A tyrosine on a strand near the end of the target chain was the landmark of this site, with a histidine, a leucine and the terminal arginine around it. Our target was a bacterial DUF5615 domain-containing protein, and the binder was a nanobody. Every structure and outcome here was predicted by a model, and none was checked by experiment.

The target sequence: MRLLLDENLPHEFRNDIVGHQCETVAYNGWSGKRNGDLLRTAAAAGFDALVTNDSNIPHQQNIAALPLSIVNLLAPTNNLEDLRPLVPALLESLQALEANQVTYVR

The starting nanobody: EVKLVESGGGLVQPGGSLRLSCAASGFIFEDYMPGWYRQTPGKQRDLVADIVYDGYTFYGDSVKGRFTISRDNTKNTVYLQMNSLKPEDTAVYYCAAMNLRTKEYDYWGQGTQVTVSS

In silico complex, binder last:
Amino acid sequence: MRLLLDENLPHEFRNDIVGHQCETVAYNGWSGKRNGDLLRTAAAAGFDALVTNDSNIPHQQNIAALPLSIVNLLAPTNNLEDLRPLVPALLESLQALEANQVTYVR
Amino acid sequence: EVKLVESGGGLVQPGGSLRLSCAASGFIFEDYMPGWYRQTPGKQRDLVADIVYDGYTFYGDSVKGRFTISRDNTKNTVYLQMNSLKPEDTAVYYCAAMNLRTKEYDYWGQGTQVTVSS
Repeated sequence: MRLLLDENLPHEFRNDIVGHQCETVAYNGWSGKRNGDLLRTAAAAGFDALVTNDSNIPHQQNIAALPLSIVNLLAPTNNLEDLRPLVPALLESLQALEANQVTYVR
Repeated sequence: EVKLVESGGGLVQPGGSLRLSCAASGFIFEDYMPGWYRQTPGKQRDLVADIVYDGYTFYGDSVKGRFTISRDNTKNTVYLQMNSLKPEDTAVYYCAAMNLRTKEYDYWGQGTQVTVSS
């Protein structure tokens, strides 16, 4: 899958998501884009999902009309030490990912 | 101020059913992931089920297919339907709510006993 990592996630986290093409918001030049605009831009660019630890994005967005999913990590912080334990569940989630929906990973 | 109140526990035969309720007050229910945890003496609390405001659910492996969590946002209440109960489901069941921004469990109920025994 092509995954877009939210700008608050550490760039190194890409290396933990084996078997998927991960790009950061900053790498695509989209730093500072607001939630709805970011989601529309990512969908138009052909990303399959946005990966984020920010639970406000799912609360405030209707993605039913976009060919994009949101994967919301429920990690305590954005530090790698708190994100890495979620990787097995994240990879499993991506195997069953449904378009136009929010999936939570804990 | 903020309370989680469990109800519906009790004694039931193997193969039986119970429905637990957790009524929440004093906070914005939509900002939390409420759920159920259970604990037997001498063991850590185990996840039974959680539910996000949009209906997304998590289940512990030992209860998948037997237990169903649901929520009624208009009543600030979470339900756990427990079917096909087994003796190993015997535990104190706690309602808890995780703050979705901080990922901390801000609130826990007092617990309700479920006993599955002939």

The binder's CDR2 gathered around that tyrosine, target Tyr104, and its Asp50 formed a salt bridge with target Arg106. All mutations were in the binder, and each mutant was compared with the template, meaning the best design up to that point.

## Mutant 1: p.Tyr53Phe

Tyr53 in CDR2 lay against target His59 and hydrogen-bonded to its backbone. With phenylalanine there, predicted affinity was essentially unchanged, and the template stayed. The bond disappeared but the ring contact remained, suggesting that the hydroxyl contributed little.

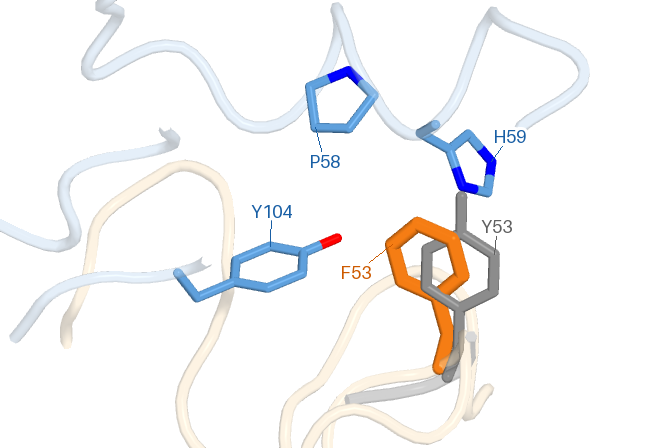
Here is p.Tyr53Phe, with the old side chain in gray, the new one in orange, and target Pro58, His59 and Tyr104 in blue. In every panel, a dashed line is a polar contact in that particular model; the text counts only contacts that most of the models share.

## Mutant 2: p.Tyr56Trp

Tyr56, also in CDR2, rested on target Thr103 and Tyr104. Tryptophan was predicted to impair binding. The model could not place it reliably, so no contacts were available to explain why.

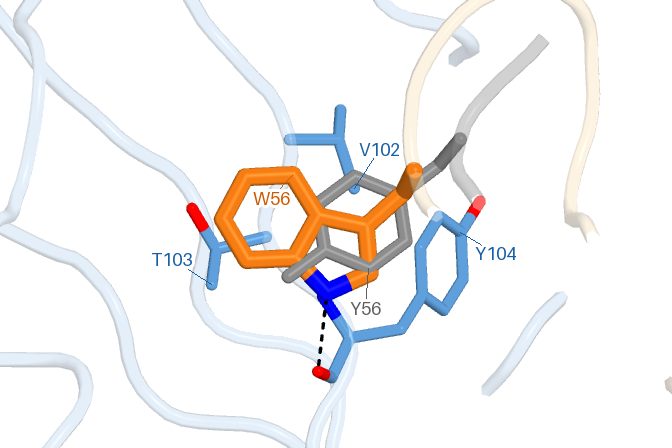
We see p.Tyr56Trp beside target Val102, Thr103 and Tyr104.

## Mutant 3: p.Arg101Phe

Over in CDR3, Arg101 only grazed target Asn56. With phenylalanine the modelled interaction got stronger, and this mutant became the template. The ring settled against target Ser55, Asn56 and His59, while binder Tyr56 gained a hydrogen bond to the target's Tyr104 backbone. A flat ring probably covered this helical patch better than a flexible, charged chain.

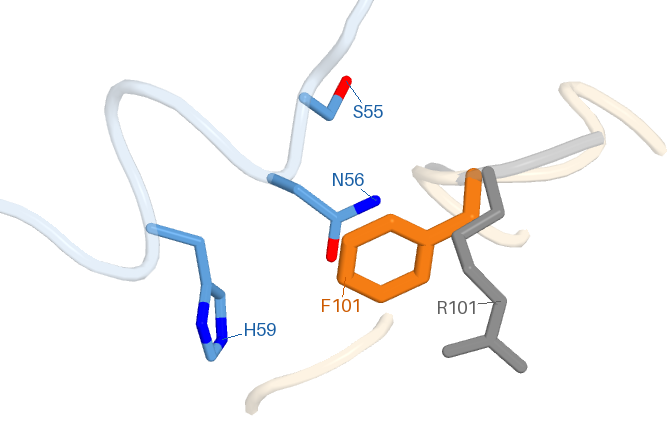
This is p.Arg101Phe with target Ser55, Asn56 and His59.

## Mutant 4: p.Glu104Arg

The binder's Glu104, in CDR3, had no lasting contact with the target. Reversing its charge increased predicted affinity, and the mutation was kept. Arginine found no regular partner either, so direct contacts did not explain the gain.

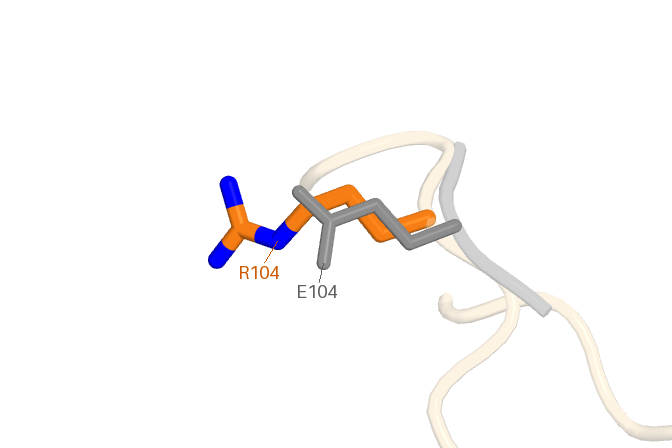
Around p.Glu104Arg, no target residue is close enough to draw.

## Mutant 5: p.Lys103Arg

Lys103 in CDR3 hydrogen-bonded to the side chain and backbone of target Asn53 and ran along Leu74, Ala75 and Pro76. Arginine made the modelled interaction much weaker. It added hydrogen bonds to target Ser55 and the Leu73 and Ala75 backbones, but binder Tyr37 lost its bond to target Arg106, and binder Asp54 lost its hold on Tyr104. Accommodating the larger charged group may have shifted the rest of the interface.

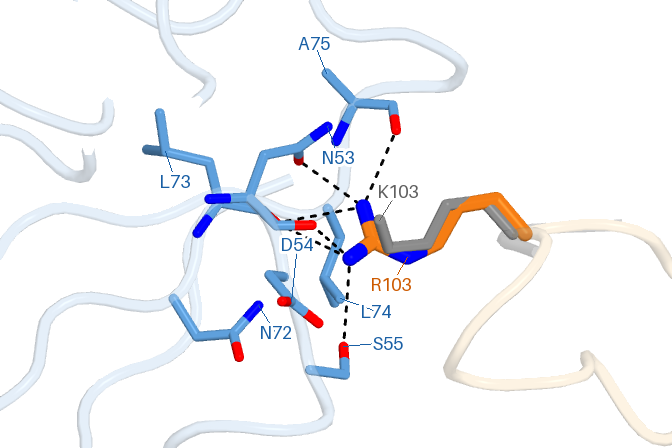
The target residues around p.Lys103Arg include Asn53, Ser55, Leu73, Leu74 and Ala75.

## Mutant 6: p.Asp31Arg

Asp31 in CDR1 formed a hydrogen bond with target His59. Arginine left predicted affinity about level and was not adopted. It made no persistent contact, so that bond appeared dispensable.

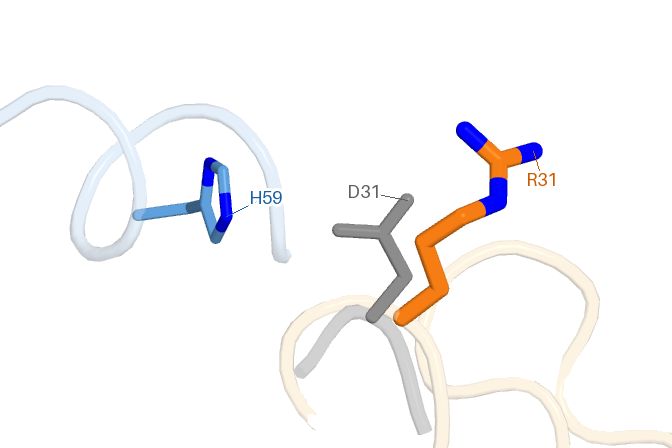
Here p.Asp31Arg appears with target His59.

## Mutant 7: p.Lys103Met

Back at Lys103, which linked target Asn53 to the Leu74–Pro76 loop, the replacement was methionine, similar in length but uncharged. It was expected to reduce affinity. Methionine still lined the loop but made no bonds to Asn53, which implied that lysine's amino group mattered.

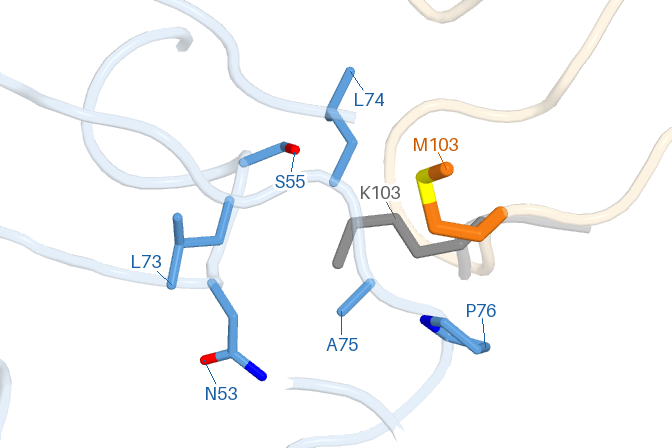
This view shows p.Lys103Met with target Asn53, Ser55 and Leu73 through Pro76.

## Mutant 8: p.Tyr53Leu

In this template, binder Tyr53 leaned on target His59. With leucine, predicted affinity decreased sharply. The new side chain held no stable contact, and binder Asp54 stopped nestling against target Tyr104. Since phenylalanine had been tolerated, the aromatic ring was probably what counted.

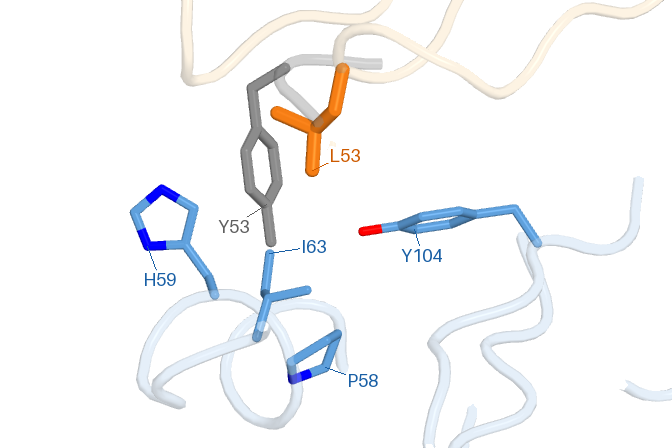
Target Pro58, His59, Ile63 and Tyr104 accompany p.Tyr53Leu.

## Mutant 9: p.Glu30Met

Glu30 in CDR1 merely brushed target His59. Methionine was predicted to improve binding and joined the template. Its backbone hydrogen-bonded to His59, and binder Tyr53 gained a bond to target Tyr104 as binder Asp54 lost its bond and packing there. Because methionine's contact used the main chain, the benefit may have come from repositioning the loop.

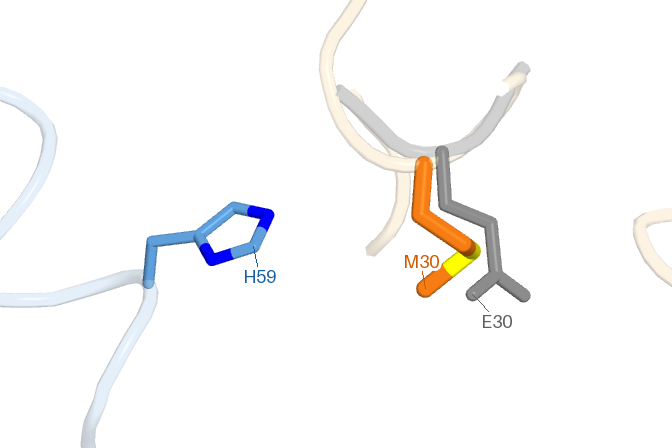
We see p.Glu30Met next to target His59.

## Mutant 10: p.Asp54Trp

Binder Asp54, in CDR2, now only skimmed target Ile63, Val102 and Tyr104. Tryptophan was expected to reduce affinity greatly. It pressed against target His59 and Tyr104 and hydrogen-bonded to the latter, but binder Met30 and Tyr53 lost their contacts with His59. The bulky ring seemed to displace useful neighbours.

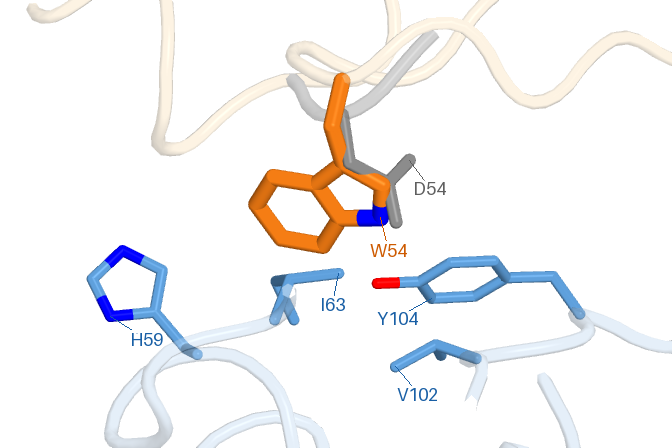
This is p.Asp54Trp among target His59, Ile63, Val102 and Tyr104.

## Mutant 11: p.Val52Ile

Val52 in CDR2 sat against target Tyr104. With isoleucine, one carbon larger, the modelled interaction got weaker. That contact survived, binder Asp54 regained its bond to Tyr104, and binder Lys103 reached target Pro76. Those gains did not explain the decline, though a tight fit was one possibility.

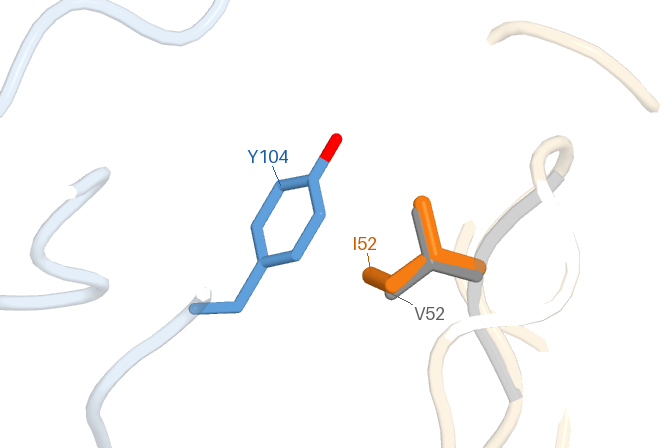
Here p.Val52Ile is drawn with target Tyr104.

## Mutant 12: p.Lys103His

By now Lys103 hydrogen-bonded to target Asn53 and the Ala75 backbone, while lying along Leu74 and Ala75. Histidine decreased predicted affinity. It kept the Ala75 bond and added one to target Ser55, but touched Asn53 without bonding, and binder Tyr53 lost its bond to target Tyr104. The shorter, mostly neutral side chain probably could not stand in for lysine's tip.

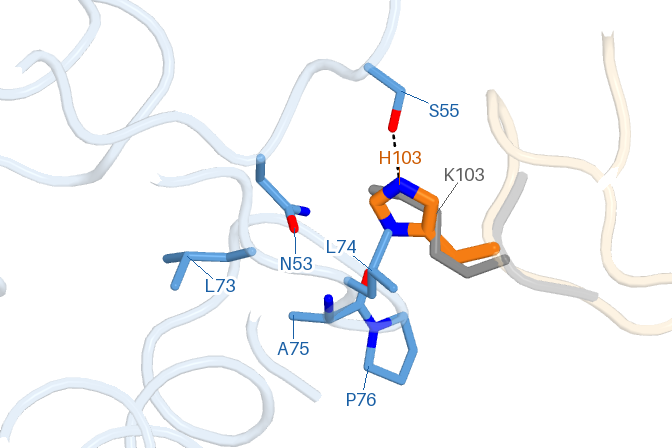
Around p.Lys103His are target Asn53, Ser55 and Leu73 through Pro76.

## Mutant 13: p.Pro34Val

Pro34 in CDR1 made no sustained contact with the target. Valine was expected to enhance affinity, and it was carried forward. It did not engage the target either, but binder Asp54 recovered its bond and packing with target Tyr104, while binder Tyr53 gave up its bond there. Removing proline's backbone constraint may have let the loops settle differently.

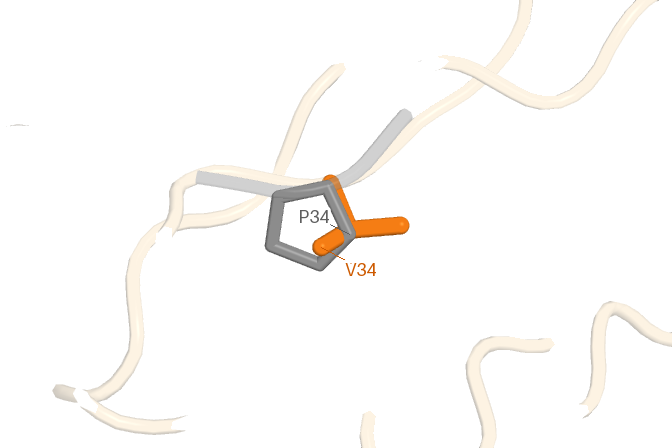
This close-up of p.Pro34Val has no target residue near enough to show.

## Mutant 14: p.Met98Leu

Met98 in CDR3 lay against target Leu74. The modelled interaction was about as strong with leucine, so the template kept methionine. Leucine only grazed target Arg106, and binder Phe58 also came away from Leu74, suggesting some slack in this hydrophobic patch.

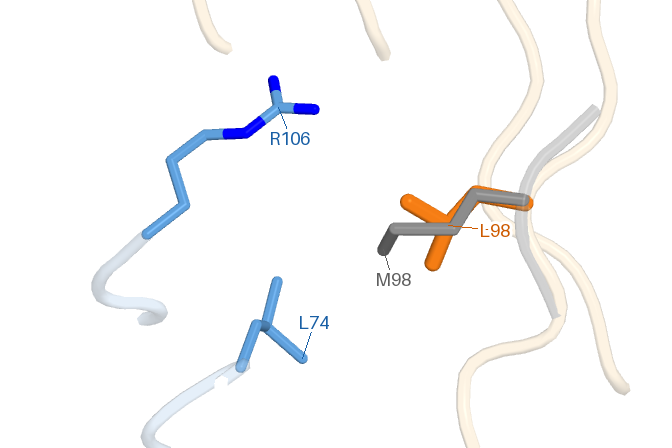
We see p.Met98Leu with target Leu74 and Arg106.

## Mutant 15: p.Lys103Phe

Lys103 still bonded to target Asn53 and Ala75 and rested on Leu74. Phenylalanine was predicted to impair binding severely. Its ring covered target Leu74, Ala75 and Pro76 but offered no hydrogen bonds. Polar groups left without a partner, together with the rigid bulk, were the likely cost.

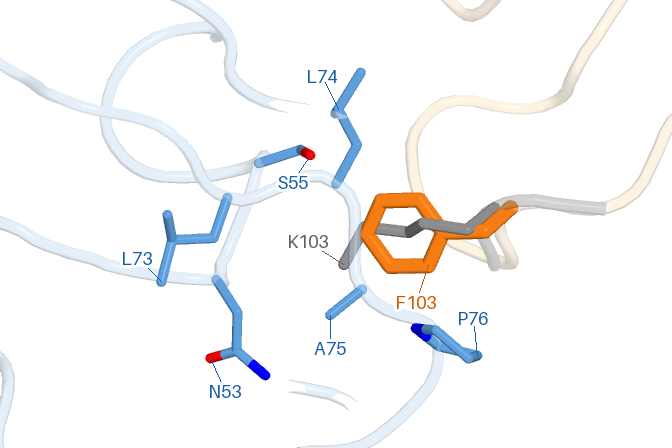
Here is p.Lys103Phe beside target Asn53, Ser55 and Leu73 through Pro76.

## Mutant 16: p.Tyr105Phe

Tyr105 in CDR3 hydrogen-bonded to target Arg106. Predicted affinity hardly moved with phenylalanine, and the template stood. The ring made only glancing contact with Arg106, while binder Lys103 picked up target Pro76. This hydroxyl apparently added little.

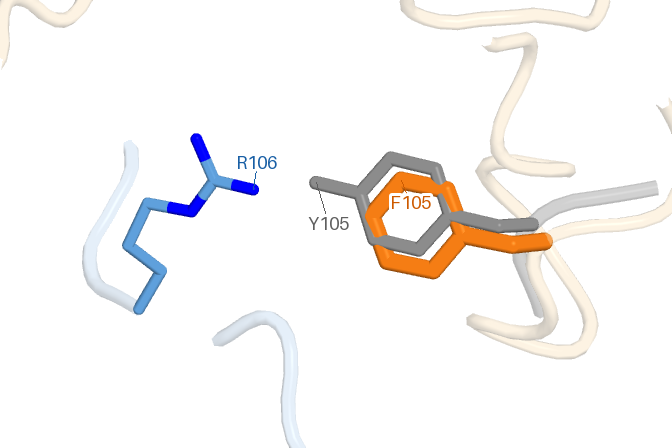
This view shows p.Tyr105Phe with target Arg106.

## What the predictions favored

The best design carried p.Glu30Met/p.Pro34Val/p.Arg101Phe/p.Glu104Arg. Its interface was modelled with confidence, and its predicted affinity was far above that of the start.

Its sequence: EVKLVESGGGLVQPGGSLRLSCAASGFIFMDYMVGWYRQTPGKQRDLVADIVYDGYTFYGDSVKGRFTISRDNTKNTVYLQMNSLKPEDTAVYYCAAMNLFTKRYDYWGQGTQVTVSS

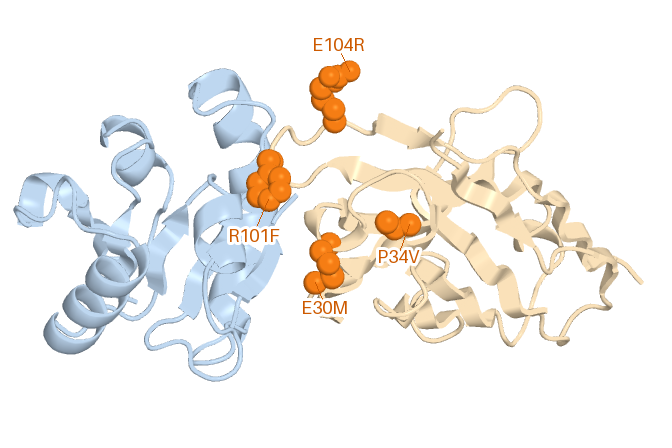
The whole final complex shows the target in pale blue and the binder in pale orange, with side chains that differ from the start as orange spheres.

So what did this target want? At its His59 helix, the predictions favored aromatic rings at binder positions 53 and 101. Around target Tyr104, they favored compact Val52 and Asp54 alongside Tyr56. Binder Phe58 and the salt bridge from Asp50 held target Arg106, though neither was varied. Between target Asn53 and the Leu74 loop, binder Lys103, slender and able to donate hydrogen bonds, outranked every replacement tried.

The predictions also favored Met30, Val34 and Arg104 in the binder, perhaps for indirect reasons, and tolerated the substitutions at 31, 98 and 105. They disfavored losing the ring at 53, replacing the lysine at 103, and adding bulk at 52, 54 or 56, even where a mutation brought new contacts of its own.